Mutating an antibody Fv against a Streptomyces regulatory GntR family protein

Target, the GntR family protein: MPENKYDRPAHLKAIRMPGATTRNVARAREEFVRHIREGLADKRYTFGDILPTVTELRAQYAVPEDEIDSAIRELRTGGLLQLHDEYRDTYFLDPGADHHVKPEEREDLAQRVRKLEALCHDLAARVEALEGRAGWPGEARRRND

Starting Fv, numbered sequentially along each chain: VH: QVQLQESGPGLVAPSQSLSITCTVSGFSLTSNNINWVRQPPGKGLEWLGMILSDGETYYNSALKSRLSISKDNSKSQVFLKMNSLHTDDTARYYCARIYANALDYWGQGTTVTVSS VL: DIVLTQSPASLSASVGETVTITCRASGNIGTVLAWYQQKQGKSPQLLVYYASNLADGVPSRFSGSGSGTQYSLKINSLQPDDFGSYYCQHSNLTITFGGGTKLEIK

Co-folded model of the target and the binder:
Amino acid sequence: MPENKYDRPAHLKAIRMPGATTRNVARAREEFVRHIREGLADKRYTFGDILPTVTELRAQYAVPEDEIDSAIRELRTGGLLQLHDEYRDTYFLDPGADHHVKPEEREDLAQRVRKLEALCHDLAARVEALEGRAGWPGEARRRND
Amino acid sequence: QVQLQESGPGLVAPSQSLSITCTVSGFSLTSNNINWVRQPPGKGLEWLGMILSDGETYYNSALKSRLSISKDNSKSQVFLKMNSLHTDDTARYYCARIYANALDYWGQGTTVTVSS
Amino acid sequence: DIVLTQSPASLSASVGETVTITCRASGNIGTVLAWYQQKQGKSPQLLVYYASNLADGVPSRFSGSGSGTQYSLKINSLQPDDFGSYYCQHSNLTITFGGGTKLEIK
Repeated sequence: MPENKYDRPAHLKAIRMPGATTRNVARAREEFVRHIREGLADKRYTFGDILPTVTELRAQYAVPEDEIDSAIRELRTGGLLQLHDEYRDTYFLDPGADHHVKPEEREDLAQRVRKLEALCHDLAARVEALEGRAGWPGEARRRND
Repeated sequence: QVQLQESGPGLVAPSQSLSITCTVSGFSLTSNNINWVRQPPGKGLEWLGMILSDGETYYNSALKSRLSISKDNSKSQVFLKMNSLHTDDTARYYCARIYANALDYWGQGTTVTVSS
Repeated sequence: DIVLTQSPASLSASVGETVTITCRASGNIGTVLAWYQQKQGKSPQLLVYYASNLADGVPSRFSGSGSGTQYSLKINSLQPDDFGSYYCQHSNLTITFGGGTKLEIK
């Protein structure tokens, strides 16, 4: 069954990107793609790491939105980024391996973790509603949930 | 372990349509892209198209008008359809997974002969 | 679209020799280039990705190099099992293959 997508939660931190070293748009776009490719090849990313928003990437690399969208599409077709199925406008980096998970399980695991995050988000909203009705003290959402 | 396996009709008449199924195991189609590649007898490799984890598709521009790629995530199957066959479409057809811009796992391929 | 031109189209060599196969791209491909080996009657197998990274299980006598538009696959100390066809490949939104190089025993 289709699932509703949620806004990206504030606690879900994106990877840090170094930004462009040039004002030339074509070269800055190339730097963005290379930074992702090299980070994955150097095993600097882990399961669950997500890409900064398009707005953040536009600012960091000084390139138009359509150039960022094009670069993301290039990275997706290469298998380096996957579209998050629970959060709007969210891409996760595919590190290719997980030393603690069997090969046939690790790619499916990323999808299952993302679904669990969405469920936790929904449950937190339901708990807040119930605590409001019952007069229970609310709790601040934990940053890393 | 990662496996891909193609299943096709073997012999098909010209002007008809080709349908091939790629069945995968050891990974999920919801987090992986699948590519189709063919190889005519004694010739090189020709990329046909791909389907991304979310269902978006890309095709070889020379063949795009005749190709359709789809999938069923729950059955772990990817489908290739090619219309308006001619004898030049005789080839071994492969499906393959992509990671790091490279096709890291391939099926064994299935031979399709287009002949009257 | 990027066109990959492999050379030579065929190559004869003896066991123990060192050979180099080249792949020229019609435009800069930023080291996004893979190499495959295909033995007669078998599926292709990945040898190298991103121009110079060996795939798992590939013997160290294989090496890839290059940048920009010029790439090479080098095979040191050829073994009987190395004879077959070799393809380069580039990936962007779409995928293209080189025309192939057939490596035959002399």

Every structure and binding outcome here was predicted from a model, not measured.

1. With heavy G26S and Y58T, predicted affinity fell below that of the starting design, the first baseline. Heavy Tyr58 in CDR-H2 had rested against target Arg73 and Thr77, whereas threonine only grazed Arg73. Heavy position 26 in CDR-H1 stayed peripheral. Losing the aromatic ring plausibly outweighed contacts gained elsewhere, though the mutations were not separated.

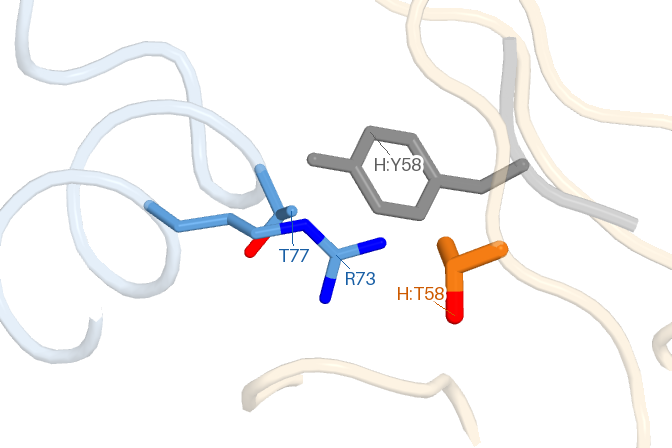
Heavy Y58T near target Arg73 and Thr77, with the old side chain gray, the new one orange and target residues blue. Each close-up shows one of several predicted models, with close polar atoms joined by dashes; a bond that most other predictions lack is treated as absent in the text.

2. Heavy D54L made predicted binding far weaker. Heavy Asp54 in CDR-H2 had formed a salt bridge with target Arg76 and touched Leu83. Leucine met target Thr46 instead, in a different pose, suggesting that the negative charge had helped anchor the Fv.

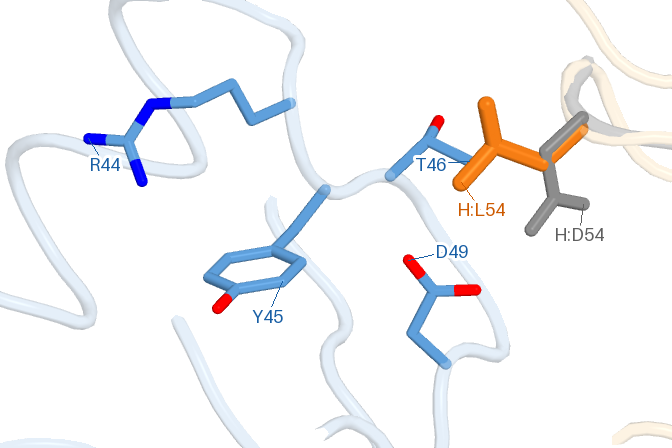
Heavy D54L near target Arg44, Thr46 and Asp49, with the old binder laid onto the new pose.

3. Heavy D54G also underperformed the baseline by a wide margin in silico. This mutant could not be placed reliably on the target. Since both glycine and leucine fared poorly, the missing carboxylate was a likelier cause than leucine's bulk.

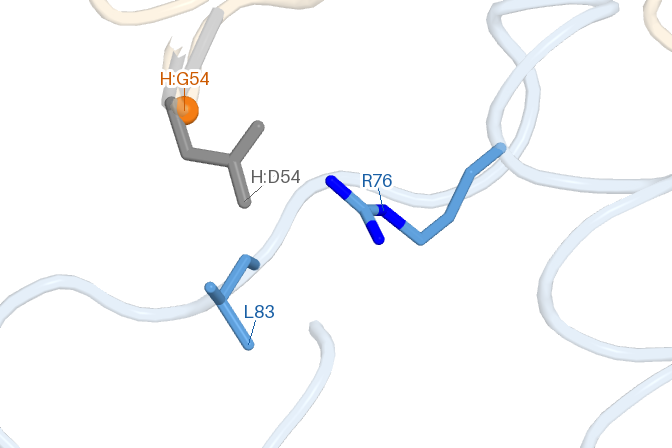
Heavy D54G laid onto the earlier pose, beside target Arg76 and Leu83.

4. Heavy Y99F with light Y50W left predicted affinity about level. In CDR-H3, phenylalanine stayed against target Pro95 and Gly96 but lost tyrosine's contact with Asp94 and its hydrogen bond to the Pro95 backbone. In CDR-L2, the larger tryptophan kept target Arg37 and also reached Ala41 and Leu80. Gain and loss may have cancelled, and neither mutation was kept.

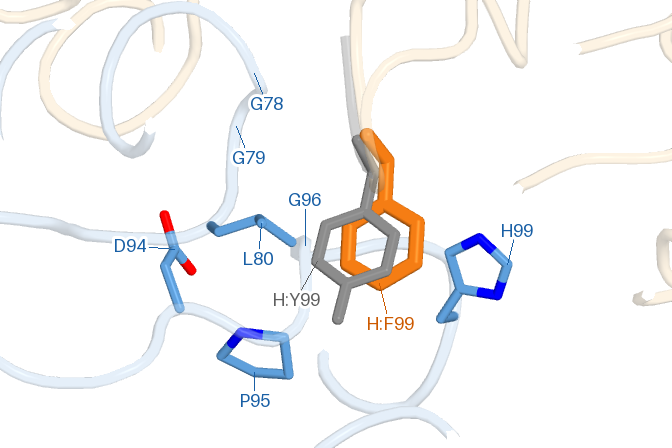
Heavy Y99F beside target Asp94, Pro95 and Gly96.

5. Heavy N32S with light Y50W outperformed the baseline in silico and replaced it. Light Trp50 again extended from target Arg37 to the nonpolar Ala41 and Leu80. Heavy Asn32 in CDR-H1 had brushed target Gln82 and Glu107, and serine brushed only Gln82. The broader ring offered the more visible explanation, but neither mutation was tested alone.

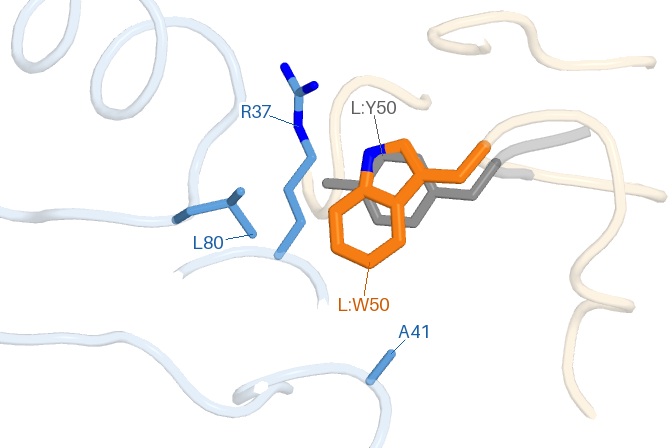
Light Y50W with target Arg37, Ala41 and Leu80.

6. After heavy S53N and E56A, both in CDR-H2, predicted binding was much the same, and the baseline stood. Heavy Ser53 had hydrogen-bonded to target Gln82, while asparagine lay against it and bonded to the Leu83 backbone. Alanine gave up heavy Glu56's salt bridge to target Arg76, the pose shifted, and heavy Tyr99 lost target Asp94. That bridge therefore seemed more replaceable than the one from heavy Asp54.

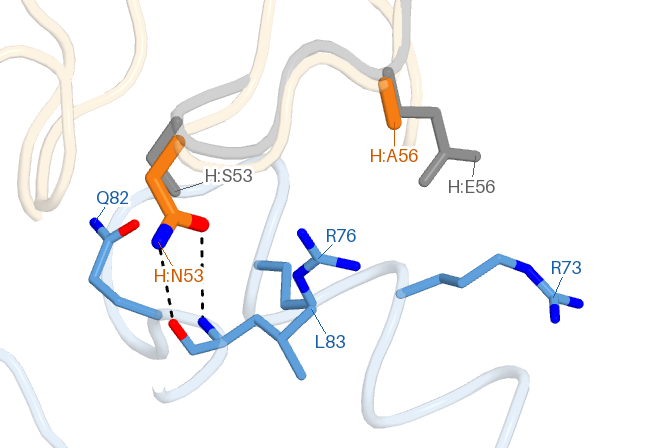
Heavy S53N and E56A near target Arg76, Gln82 and Leu83.

7. The CDR-H3 mutant carrying heavy I98V and Y99R roughly matched the baseline in silico and was set aside. Valine preserved isoleucine's contact with target Gly78. Arginine retained target Pro95 and Gly96 but lost tyrosine's contacts with Gly79, Leu80 and Asp94. A new hydrogen bond from the light Gly30 backbone to target Arg37 may have compensated.

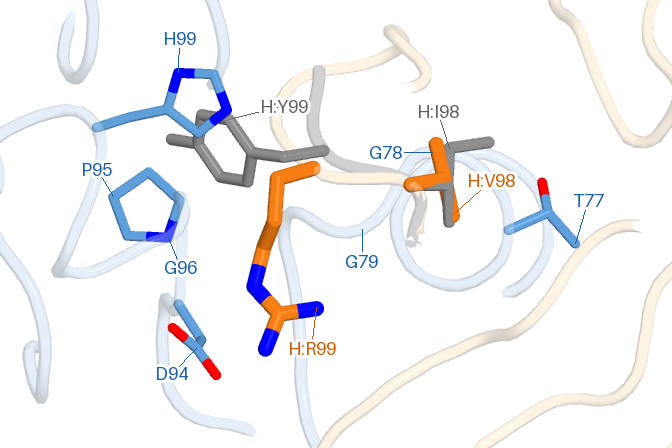
Heavy I98V and Y99R near target Gly78, Asp94, Pro95 and Gly96.

8. Predicted affinity rose with heavy N101D, which joined the baseline. Like asparagine, this CDR-H3 aspartate hydrogen-bonded to target Gly78, backbone to backbone, but it added a salt bridge with Arg37. The two side chains are nearly identical in shape, so the gain probably came from charge.

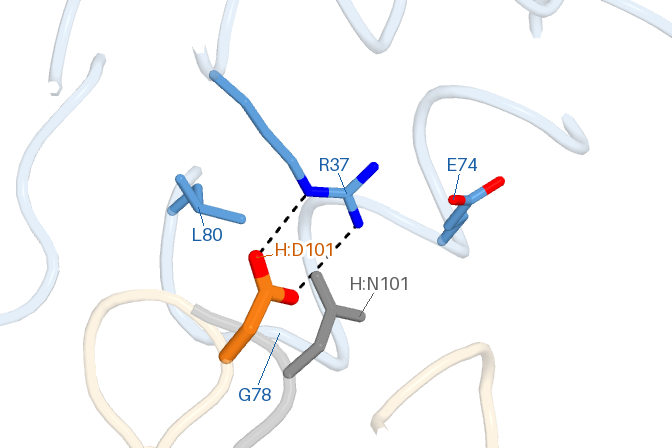
Heavy N101D with target Arg37 and Gly78.

9. Heavy N33W caused predicted affinity to fall sharply. In CDR-H1, tryptophan kept asparagine's hydrogen bond to the target Arg76 backbone and added contacts with Gly79 and Gln82. However, heavy Ser53 lost its bond to target Gln82, and light Trp50 parted from target Arg37. The bulky ring apparently disturbed the surrounding fit.

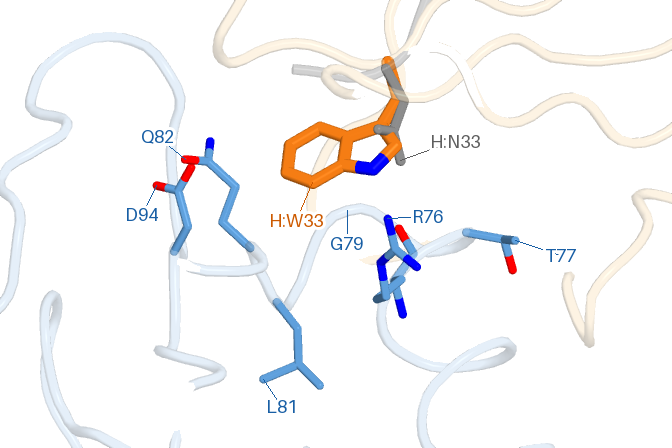
Heavy N33W beside target Arg76, Gly79 and Gln82.

10. Heavy A100L with the reversion light W50Y gave stronger predicted binding, and both were carried forward. In CDR-H3, leucine kept alanine's backbone hydrogen bond with target Gly78 while nestling against Leu40, Ala41 and Leu80. Light Tyr50 retained target Arg37 and Ala41 but released Leu80. Leucine may have covered this hydrophobic patch better than tryptophan had, although the result belonged to the pair.

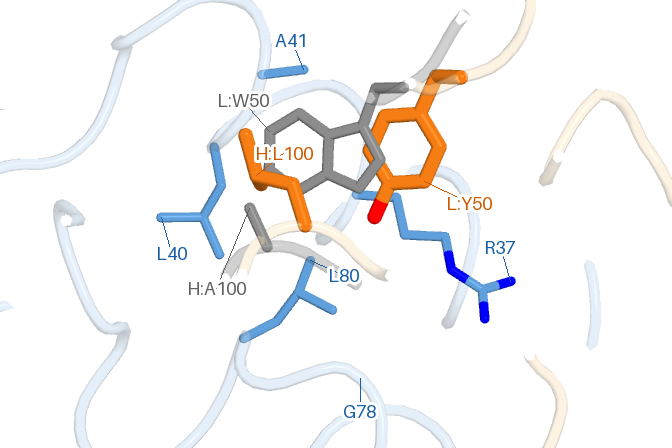
Heavy A100L and light W50Y with target Arg37, Leu40, Ala41 and Leu80.

11. Light G30D and L93F made little difference to predicted affinity and were not adopted. In CDR-L1, where glycine had lacked a lasting contact, aspartate formed a salt bridge with target Arg34. In CDR-L3, phenylalanine lay against target Arg73 and Glu74, as leucine had. The contacts did not explain why the extra bridge brought no gain.

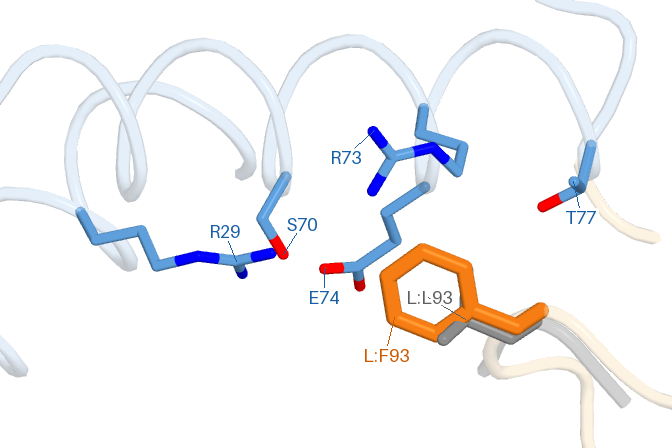
Light L93F beside target Arg73 and Glu74.

12. With heavy D54R and L100P, predicted binding was much weaker. In a different pose, arginine paired with target Asp49 and the Arg44 backbone, replacing aspartate's bridge to Arg76. Proline met target Gly96 and Ala97 instead of the hydrophobic patch and Gly78. Either could have been responsible, since arginine would repel target Arg76 and proline cannot donate a backbone hydrogen bond.

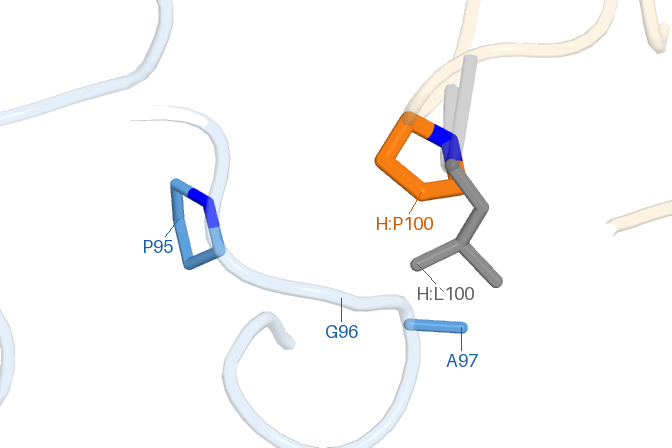
Heavy L100P near target Pro95, Gly96 and Ala97, with the old binder laid onto the new pose.

13. Heavy S32E with light S91R performed about as well in silico as the baseline, which stayed. Both serines had made only glancing contacts. Glutamate hydrogen-bonded to target His100 but sat near the negative Asp94. The CDR-L3 arginine bonded to target Thr77 and the Glu74 backbone but approached the positive Arg37. Repulsion, along with contacts lost by heavy Ser53 and light Leu93, may have offset the new bonds.

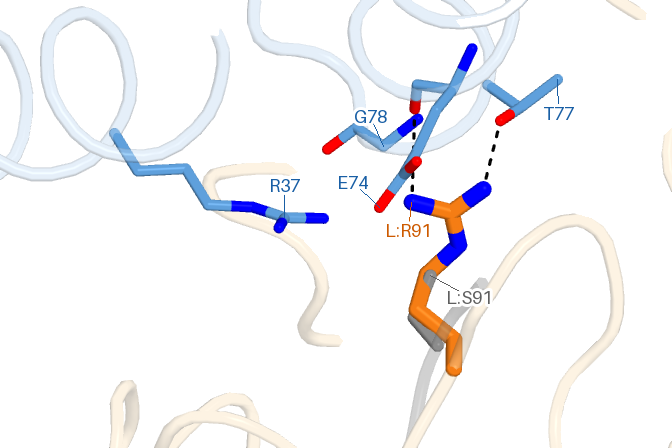
Light S91R among target Arg37, Glu74, Thr77 and Gly78.

14. The mutant with heavy L100F and light D56E underperformed in silico. Phenylalanine kept target Leu40 and Leu80 and reached Pro95, but lost Ala41 and the Gly78 backbone bond. Neighbouring heavy Tyr99 also lost its bonds to target Asp94 and Gly96. Light position 56 in CDR-L2 made no persistent contact either way, so an oversized ring was the likelier cause.

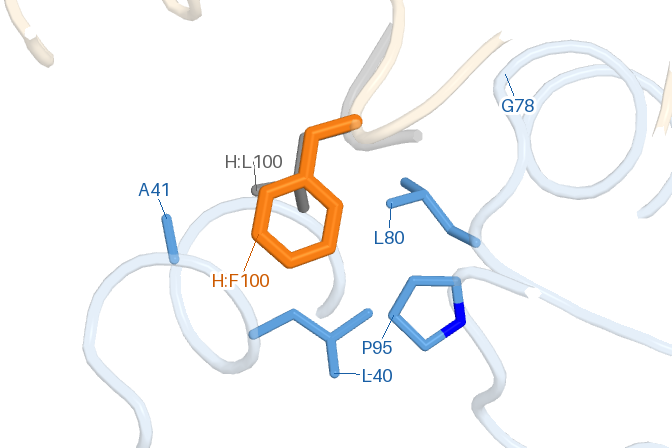
Heavy L100F with target Leu40, Ala41, Gly78, Leu80 and Pro95.

15. Predicted affinity fell with heavy Y58A and I98A. Heavy Tyr58 had hydrogen-bonded to target Arg73 and leaned on it and Thr77, none of which alanine sustained. Heavy Ile98 had sat against target Gly78, which alanine merely skimmed. Either truncation could have loosened the fit.

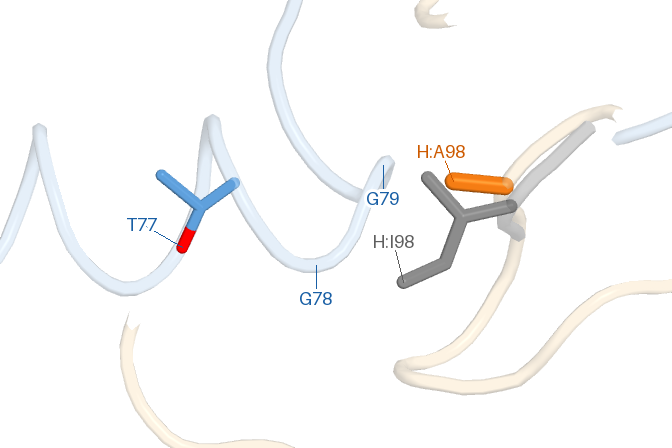
Heavy I98A near target Thr77, Gly78 and Gly79.

The best design was mutant 10, whose predicted binding was far stronger than the starting design's. It carried heavy N32S, A100L and N101D with the original light chain.

Final sequences: VH: QVQLQESGPGLVAPSQSLSITCTVSGFSLTSSNINWVRQPPGKGLEWLGMILSDGETYYNSALKSRLSISKDNSKSQVFLKMNSLHTDDTARYYCARIYLDALDYWGQGTTVTVSS VL: DIVLTQSPASLSASVGETVTITCRASGNIGTVLAWYQQKQGKSPQLLVYYASNLADGVPSRFSGSGSGTQYSLKINSLQPDDFGSYYCQHSNLTITFGGGTKLEIK

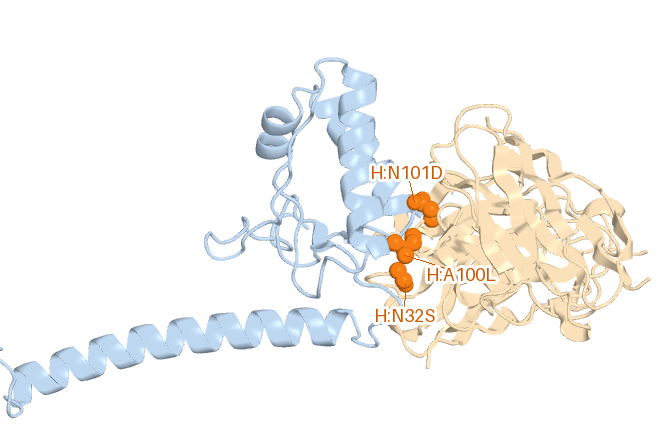
The final complex, with the target pale blue, the binder pale orange and side chains that differ from the start as orange spheres.

Overall, the predictions favored acidic side chains facing two target arginines: heavy Asp54 at Arg76 and heavy Asp101 at Arg37. They also favored leucine at heavy 100, alongside light Tyr50, on the patch formed by target Leu40, Ala41 and Leu80, with the CDR-H3 backbone bonded to target Gly78. Paired mutations suggested keeping tyrosine at heavy 58 against target Arg73 and Thr77, and a branched aliphatic residue at heavy 98, while heavy 56 and 99 appeared more tolerant. The predictions argued against removing the charge at heavy 54 or replacing the compact heavy Asn33 with tryptophan and, less directly, against proline or phenylalanine at heavy 100.